Q: How can a small binder cover exposed hydrophobic side chains while also satisfying the charges and backbone groups around them? That is the problem posed by this site on the guanylate kinase-like domain of human caspase recruitment domain-containing protein 14.

The target is: AESCLTLVPYTLVRPHRPARPRPVLLVPRAVGKILSEKLCLLQGFKKCLAEYLSQEEYEAWSQRGDIIQEGEVSGGRCWVTRHAVESLMEKNTHALLDVQLDSVCTLHRMDIFPIVIHVSVNEKMAKKLKKGLQRLGTSEEQLLEAARQEEGDLDRAPCLYSSLAPDGWSDLDGLLSCVRQAIA

The starting 67-residue minibinder is: GYIIMIITVKDAKDALMATLYYIKDNPELSKEERKAYRRIAQQFLEIIERGASDDEEVEVPIPDELN

Predicted structure:
């Protein structure tokens, strides 16, 4: 039984300070990469970059459970870390995460609860992202297939999320506004 | 009315985790059931966001079926 609870008729909870800004994870991941390029230009948002770690540092940090995910940089020597995420949170900044959805479980073990935002994508919406997708080297078809897979994974994932309907935005700036509102 | 339950922020974190991971661990749940569990989890997240530390106590109003 839960014996830690105390019944106190007049006990009031008083927050002492605002919570640290939660990191942000956008689904599909490709949309997240596109939007992060615009979000990081705003006050209160910064990309959470993968860090290079020496072999000794990696082994130590991995044993402590402080590695979130391997980074995408060629060479395989950088990682998204607890240190990087928490450093931004301590600076009152939303860390913009570029990680797979599975990393949510790892973040939870670190007592970090990301804001997860699902951007629903159809063929019409994929065309509006064409320039961003070209910069990523990703086709519209690849985005749509990844989005279907990631949406299915999200529906069963152990996380809270907000969904943005495909008709709720008309261009990239509109989508950015919707995402900022969902974060607030 | 309602009844006031007192829990710690840590208790709310534990409840959030239990609720969210129940979704992951029970693939037979319907879409509507997963949505309902997420609504419950959202309430615990809101409690956590208001608290300053794990040991802080939070009042949680629970509907009282009696008038």
């Amino acid at each position: 039984a839960e014996s830690c609870l105390t019944l106190v008729p007049y006990t009031l909870v008083r927050p002492h300070r605002p919570a640290r800004p939660r990191p942000v994870l956008l689904v599909p991941r490709a949309v997240g990469k596109i939007l992060s390029e615009k979000l990081c230009l705003l006050q209160g948002f910064k990309k959470c970059l993968a860090e290079y770690l020496s072999q000794e540092e990696y082994e130590a940090w991995s044993q402590r459970g402080d590695i979130i995910q391997e980074g995408e940089v060629s060479g395989g020597r950088c990682w998204v870390t607890r240190h990087a995420v928490e450093s931004l949170m301590e600076k009152n900044t939303h860390a913009l995460l570029d990680v797979q959805l599975d990393s949510v479980c790892t973040l939870h073990r670190m007592d970090i609860f990301p804001i997860v935002i699902h951007v629903s994508v159809n063929e019409k919406m994929a065309k509006k992202l064409k320039k961003g997708l070209q910069r990523l080297g990703t086709s519209e078809e690849q985005l749509l297939e990844a989005a279907r897979q990631e949406e299915g994974d999200l529906d069963r994932a152990p996380c809270l999320y907000s969904s943005l309907a495909p008709d709720g935005w008309s261009d990239l700036d509109g989508l950015l506004s919707c995402v900022r509102q969902a974060i607030a | 009315g309602y009844i006031i339950m007192i829990i710690t922020v840590k208790d709310a974190k534990d409840a959030l985790m239990a609720t969210l991971y129940y979704i992951k661990d029970n693939p037979e749940l319907s879409k509507e059931e997963r949505k309902a569990y997420r609504r419950i989890a959202q309430q615990f997240l809101e409690i956590i966001e208001r608290g300053a530390s794990d040991d802080e106590e939070v009042e949680v109003p629970i509907p009282d079926e009696l008038n």

A: Mainly two binder helices face the site, which includes hydrophobic target residues F113, P158 and L160 and charged D111, D155 and R156. Every structure and outcome here comes from computational prediction, with no assay behind it.

Q: What does L16->F + E56->Q do to the binder?

A: Binder L16 starts against target F113, and E56 against target V13. Predicted affinity rises, and both substitutions are kept. F16 reaches target H108, F113 and L160, while Q56 hydrogen-bonds to the backbone of target R14. The broader ring may cover the hydrophobic patch better, though either change could be responsible.

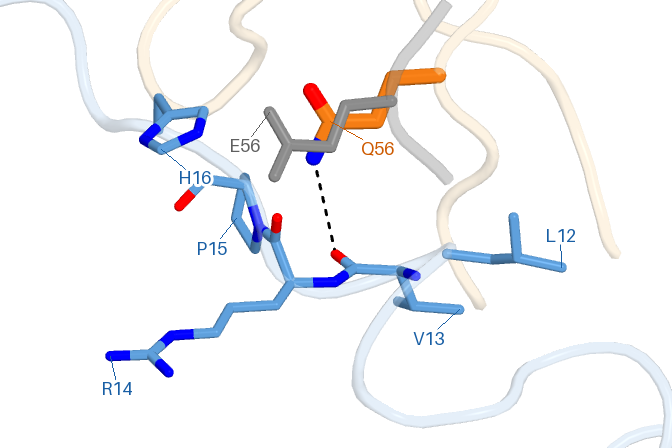
E56->Q is shown near target L12 through H16, with the old side chain gray, the new one orange and target residues blue. Throughout, dashed lines are the polar contacts of just the one model drawn; some don't hold up in repeat predictions, and the text doesn't count them.

Q: What about Y21->H + R34->Y?

A: Binder Y21 touches target C105 and P158; R34 forms a salt bridge and a backbone hydrogen bond with target D155. This candidate scores below the running best and is dropped. H21 retains only target P158, and Y34 has no stable contact. Losing the charge pair is a likely cause.

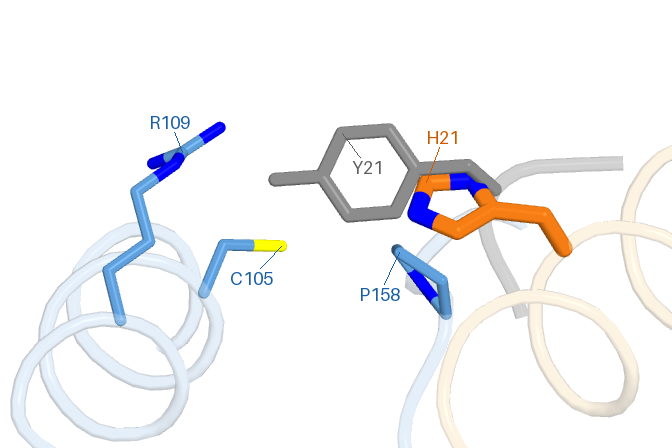
Y21->H is shown with target C105, R109 and P158.

Q: And A52->G + Q56->E?

A: Binder A52 has no steady partner, while Q56 bonds to the backbone of target R14. Predicted affinity is about the same, so neither is kept. In a shifted pose, G52 grazes target R17 and E56 forms salt bridges with target R14 and R17. Such pairs may barely repay the cost of shedding water.

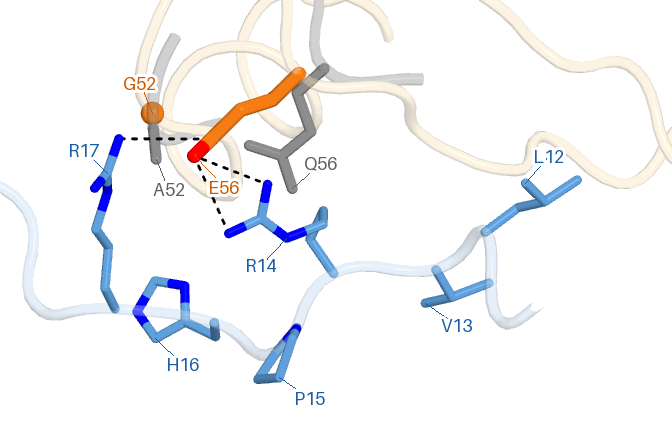
A52->G + Q56->E appears beside target L12 through R17.

Q: How does Y21->L + Q56->F fare?

A: Binder Y21 lies against target C105 and P158, and Q56 against target R14. The predicted effect is neutral, and the running best stands. The binder shifts, with L21 still on target P158 and F56 only brushing target R14. Neither the tyrosine ring nor the glutamine's hydrogen bond appears essential.

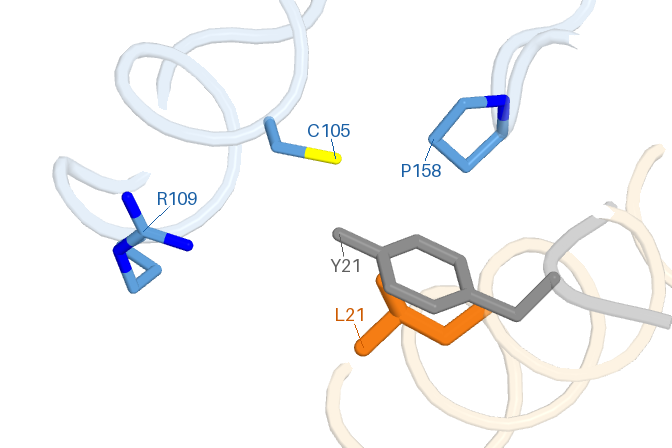
Y21->L is drawn with target C105, R109 and P158.

Q: What happens with Y21->N + L45->F + A52->D?

A: Binder Y21 contacts target C105 and P158, L45 contacts target F113 and L160, and A52 has no regular partner. The predicted effect is slightly positive, and all three carry forward. F45 adds target R22, N21 only skims the tyrosine's partners, and D52 grazes target H16. The contacts single out no cause for the small gain.

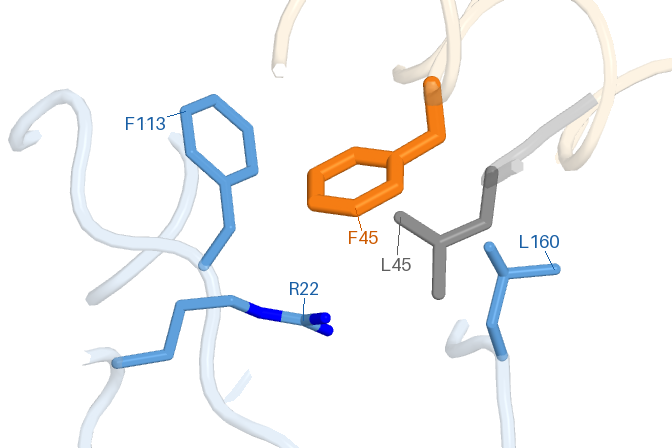
L45->F is shown with target R22, F113 and L160.

Q: What about F16->L + R38->K?

A: Binder F16 touches target H108, F113 and L160. R38, on the second helix, hydrogen-bonds to the backbone of target L154, D155, A157 and C159 and rests against Y161. Predicted affinity is far lower, and the pair is discarded. L16 keeps only target F113. K38 retains the hydrogen bonds but loses target Y161, and the pose shifts. Lysine preserves the charge but may fit this loop less well than arginine's flat guanidinium group; the smaller residue 16 could also contribute.

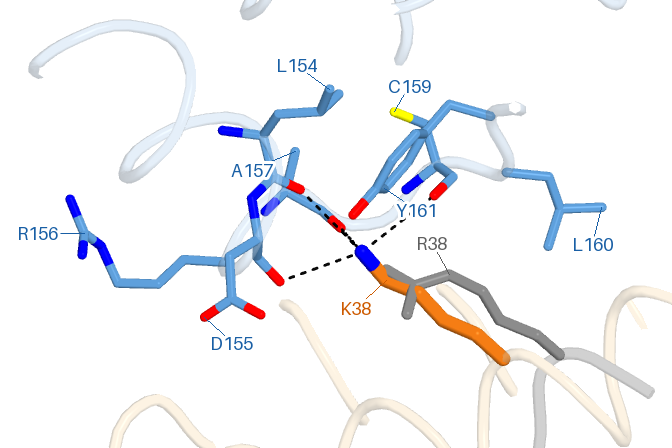
R38->K appears with target L154 through Y161.

Q: And K24->A + Q43->V?

A: Binder K24 leans on target P158, while Q43 has no lasting contact. The candidate scores level with the running best and is not adopted. A24 still reaches the proline and V43 stays unengaged, suggesting that this contact needs neither lysine's length nor its charge.

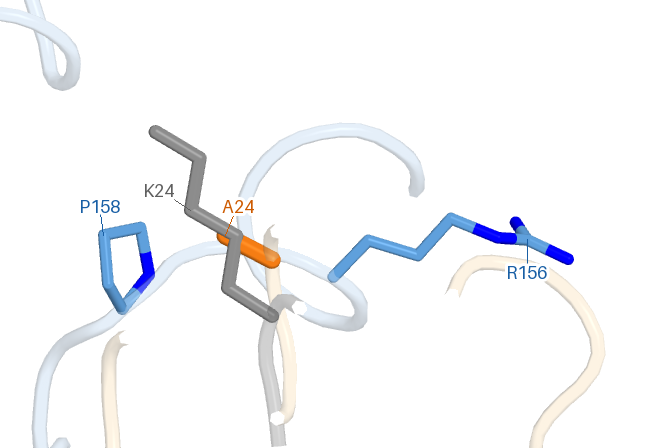
K24->A is shown beside target R156 and P158.

Q: What does F16->M + F45->W do?

A: Binder F16 and F45 share target F113 and L160, and touch target H108 and R22 respectively. Predicted affinity hardly moves, so both phenylalanines stay. In an altered pose, M16 holds only target F113, while W45 keeps its predecessor's partners. The patch seems to accept several hydrophobic shapes.

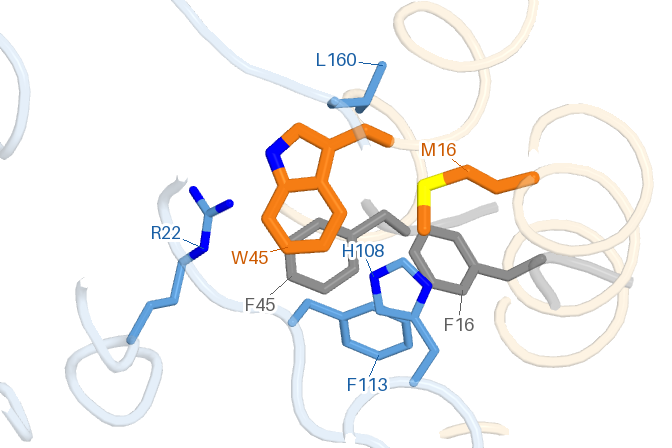
F16->M + F45->W is drawn with target R22, H108, F113 and L160.

Q: How about R38->Q + I40->W?

A: Binder R38 bonds to the target backbone between L154 and C159; I40 has no steady contact. Predicted affinity falls sharply, and the running best remains. Q38 merely brushes target L160, the binder moves, and its R34 loses the salt bridge to target D155. W40 finds target L5 and L7, apparently too little compensation. Shorter, neutral glutamine probably cannot replace arginine's hydrogen-bond network.

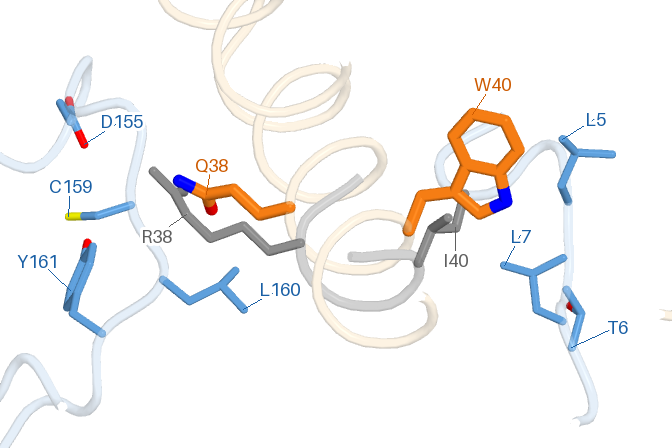
R38->Q + I40->W is shown with target residues including L5, L7, D155 and L160.

Q: What follows from F45->L + D52->L?

A: Binder F45 meets target R22, F113 and L160, and D52 grazes target H16. Little change in affinity is expected, and neither is retained. L45 keeps target R22 and L160, while L52 settles against target H16. An aromatic ring at 45 therefore looks optional.

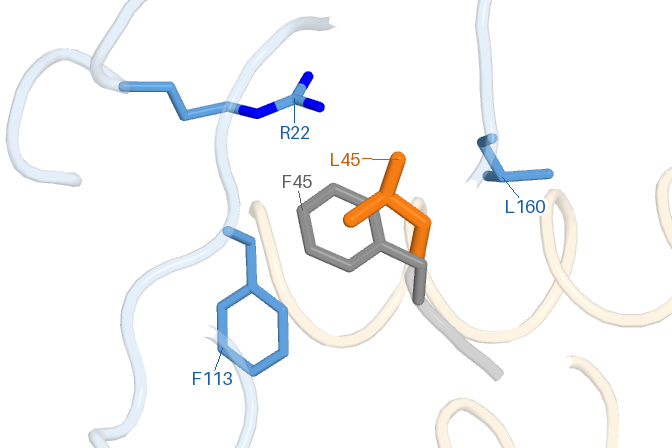
F45->L appears with target R22, F113 and L160.

Q: And A15->N + I47->A?

A: Binder A15 and I47, on the first and second helices, make no stable target contact. The pair is expected to enhance affinity and joins the running best. Neither new residue engages the target steadily, so the contacts do not explain the gain.

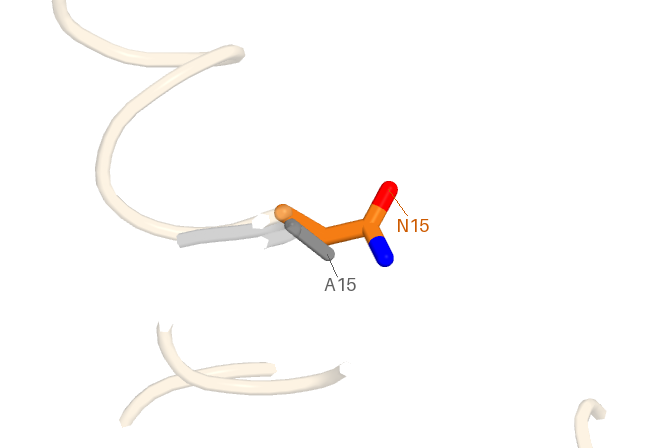
A15->N is shown with no target residue near enough to draw.

Q: What about D11->E + T19->I + K24->A?

A: Of these residues on the binder's first helix, only K24 has a steady partner, target P158. Predicted affinity is essentially unchanged, and none is kept. A24 preserves that contact while E11 and I19 remain unengaged, which may explain the tolerance.

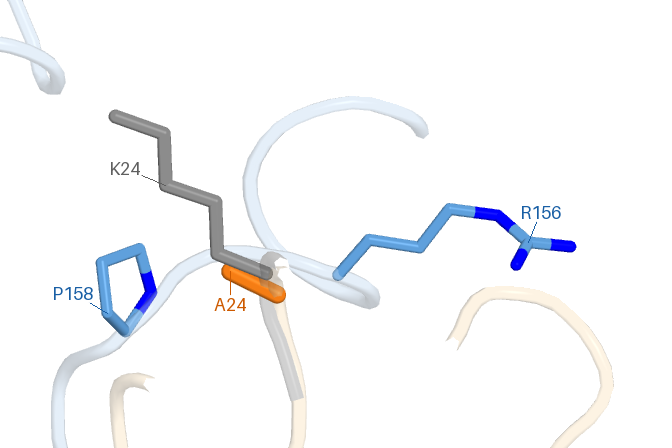
K24->A is drawn near target R156 and P158.

Q: How does K24->L + E49->W + D52->E fare?

A: Binder K24 touches target P158, E49 skims target R22, and D52 now grazes target R14, P15 and R17. The candidate roughly ties the running best, which stands. L24 keeps the proline, and E52 has no stable partner. W49 meets target H16, P18 and F113, with a backbone hydrogen bond to H16. Lost packing against target D111 and R109 may offset those additions.

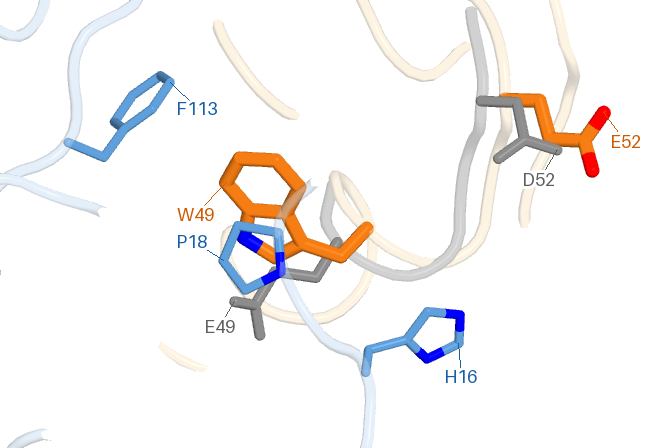
E49->W + D52->E is shown with target H16, P18 and F113, the old binder overlaid on the new pose.

Q: And I23->Y + R38->K + F45->Q?

A: Binder I23 rests on target R156, R38 bonds to the target backbone, and F45 covers target R22, F113 and L160. The predicted effect is strongly negative, and the candidate is dropped. No reliable pose emerges, so its contacts are unknown. Replacing R38 is a plausible cause, though extra bulk at 23 or polarity at 45 could matter too.

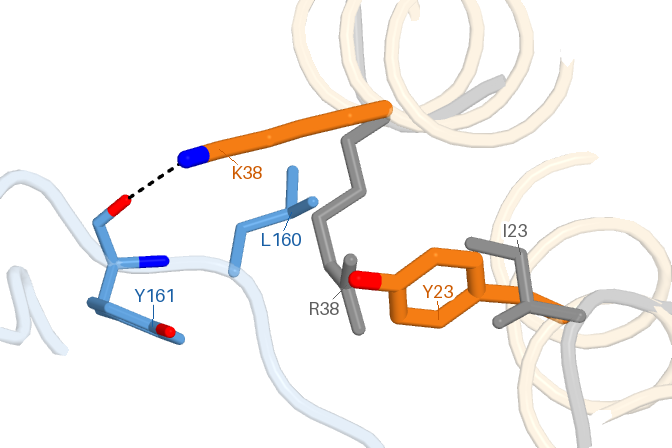
I23->Y + R38->K is shown with target L160 and Y161, the old binder overlaid on the new pose.

Q: Which design comes out best overall?

A: The one carrying A15->N + L16->F + Y21->N + L45->F + I47->A + A52->D + E56->Q. It scores far above the start, and its interface is confidently predicted.

Its sequence is: GYIIMIITVKDAKDNFMATLNYIKDNPELSKEERKAYRRIAQQFFEAIERGDSDDQEVEVPIPDELN

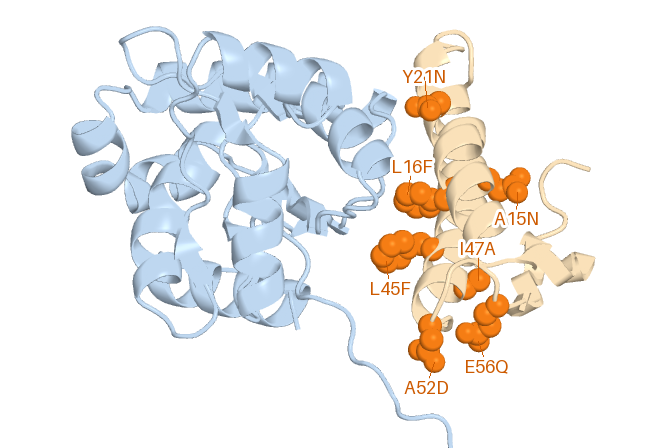
The final complex is shown with the target pale blue, the binder pale orange and side chains changed from the start as orange spheres.

Q: What does this target want from a binder?

A: The predictions favor arginine at binder position 38, donating hydrogen bonds to the backbone of target L154, D155, A157 and C159, and another at 34, paired with target D155. Every candidate replacing either scores lower, though always with other substitutions present.

They also favor hydrophobic side chains at binder 16 and 45 over target F113 and L160. Phenylalanine suits both, with some latitude. Around them, binder K13 pairs with target D111, M17 meets target H108 and R109, L20 covers target P158 through L160, I23 meets target R156, and Q42 touches target L160, although their individual contributions are untested. Binder positions 21, 24, 52 and 56 accept varied chemistry.

The predictions argue against treating lysine as equivalent to R38, giving up the charge pair at 34, or assuming that extra peripheral contacts will improve a design.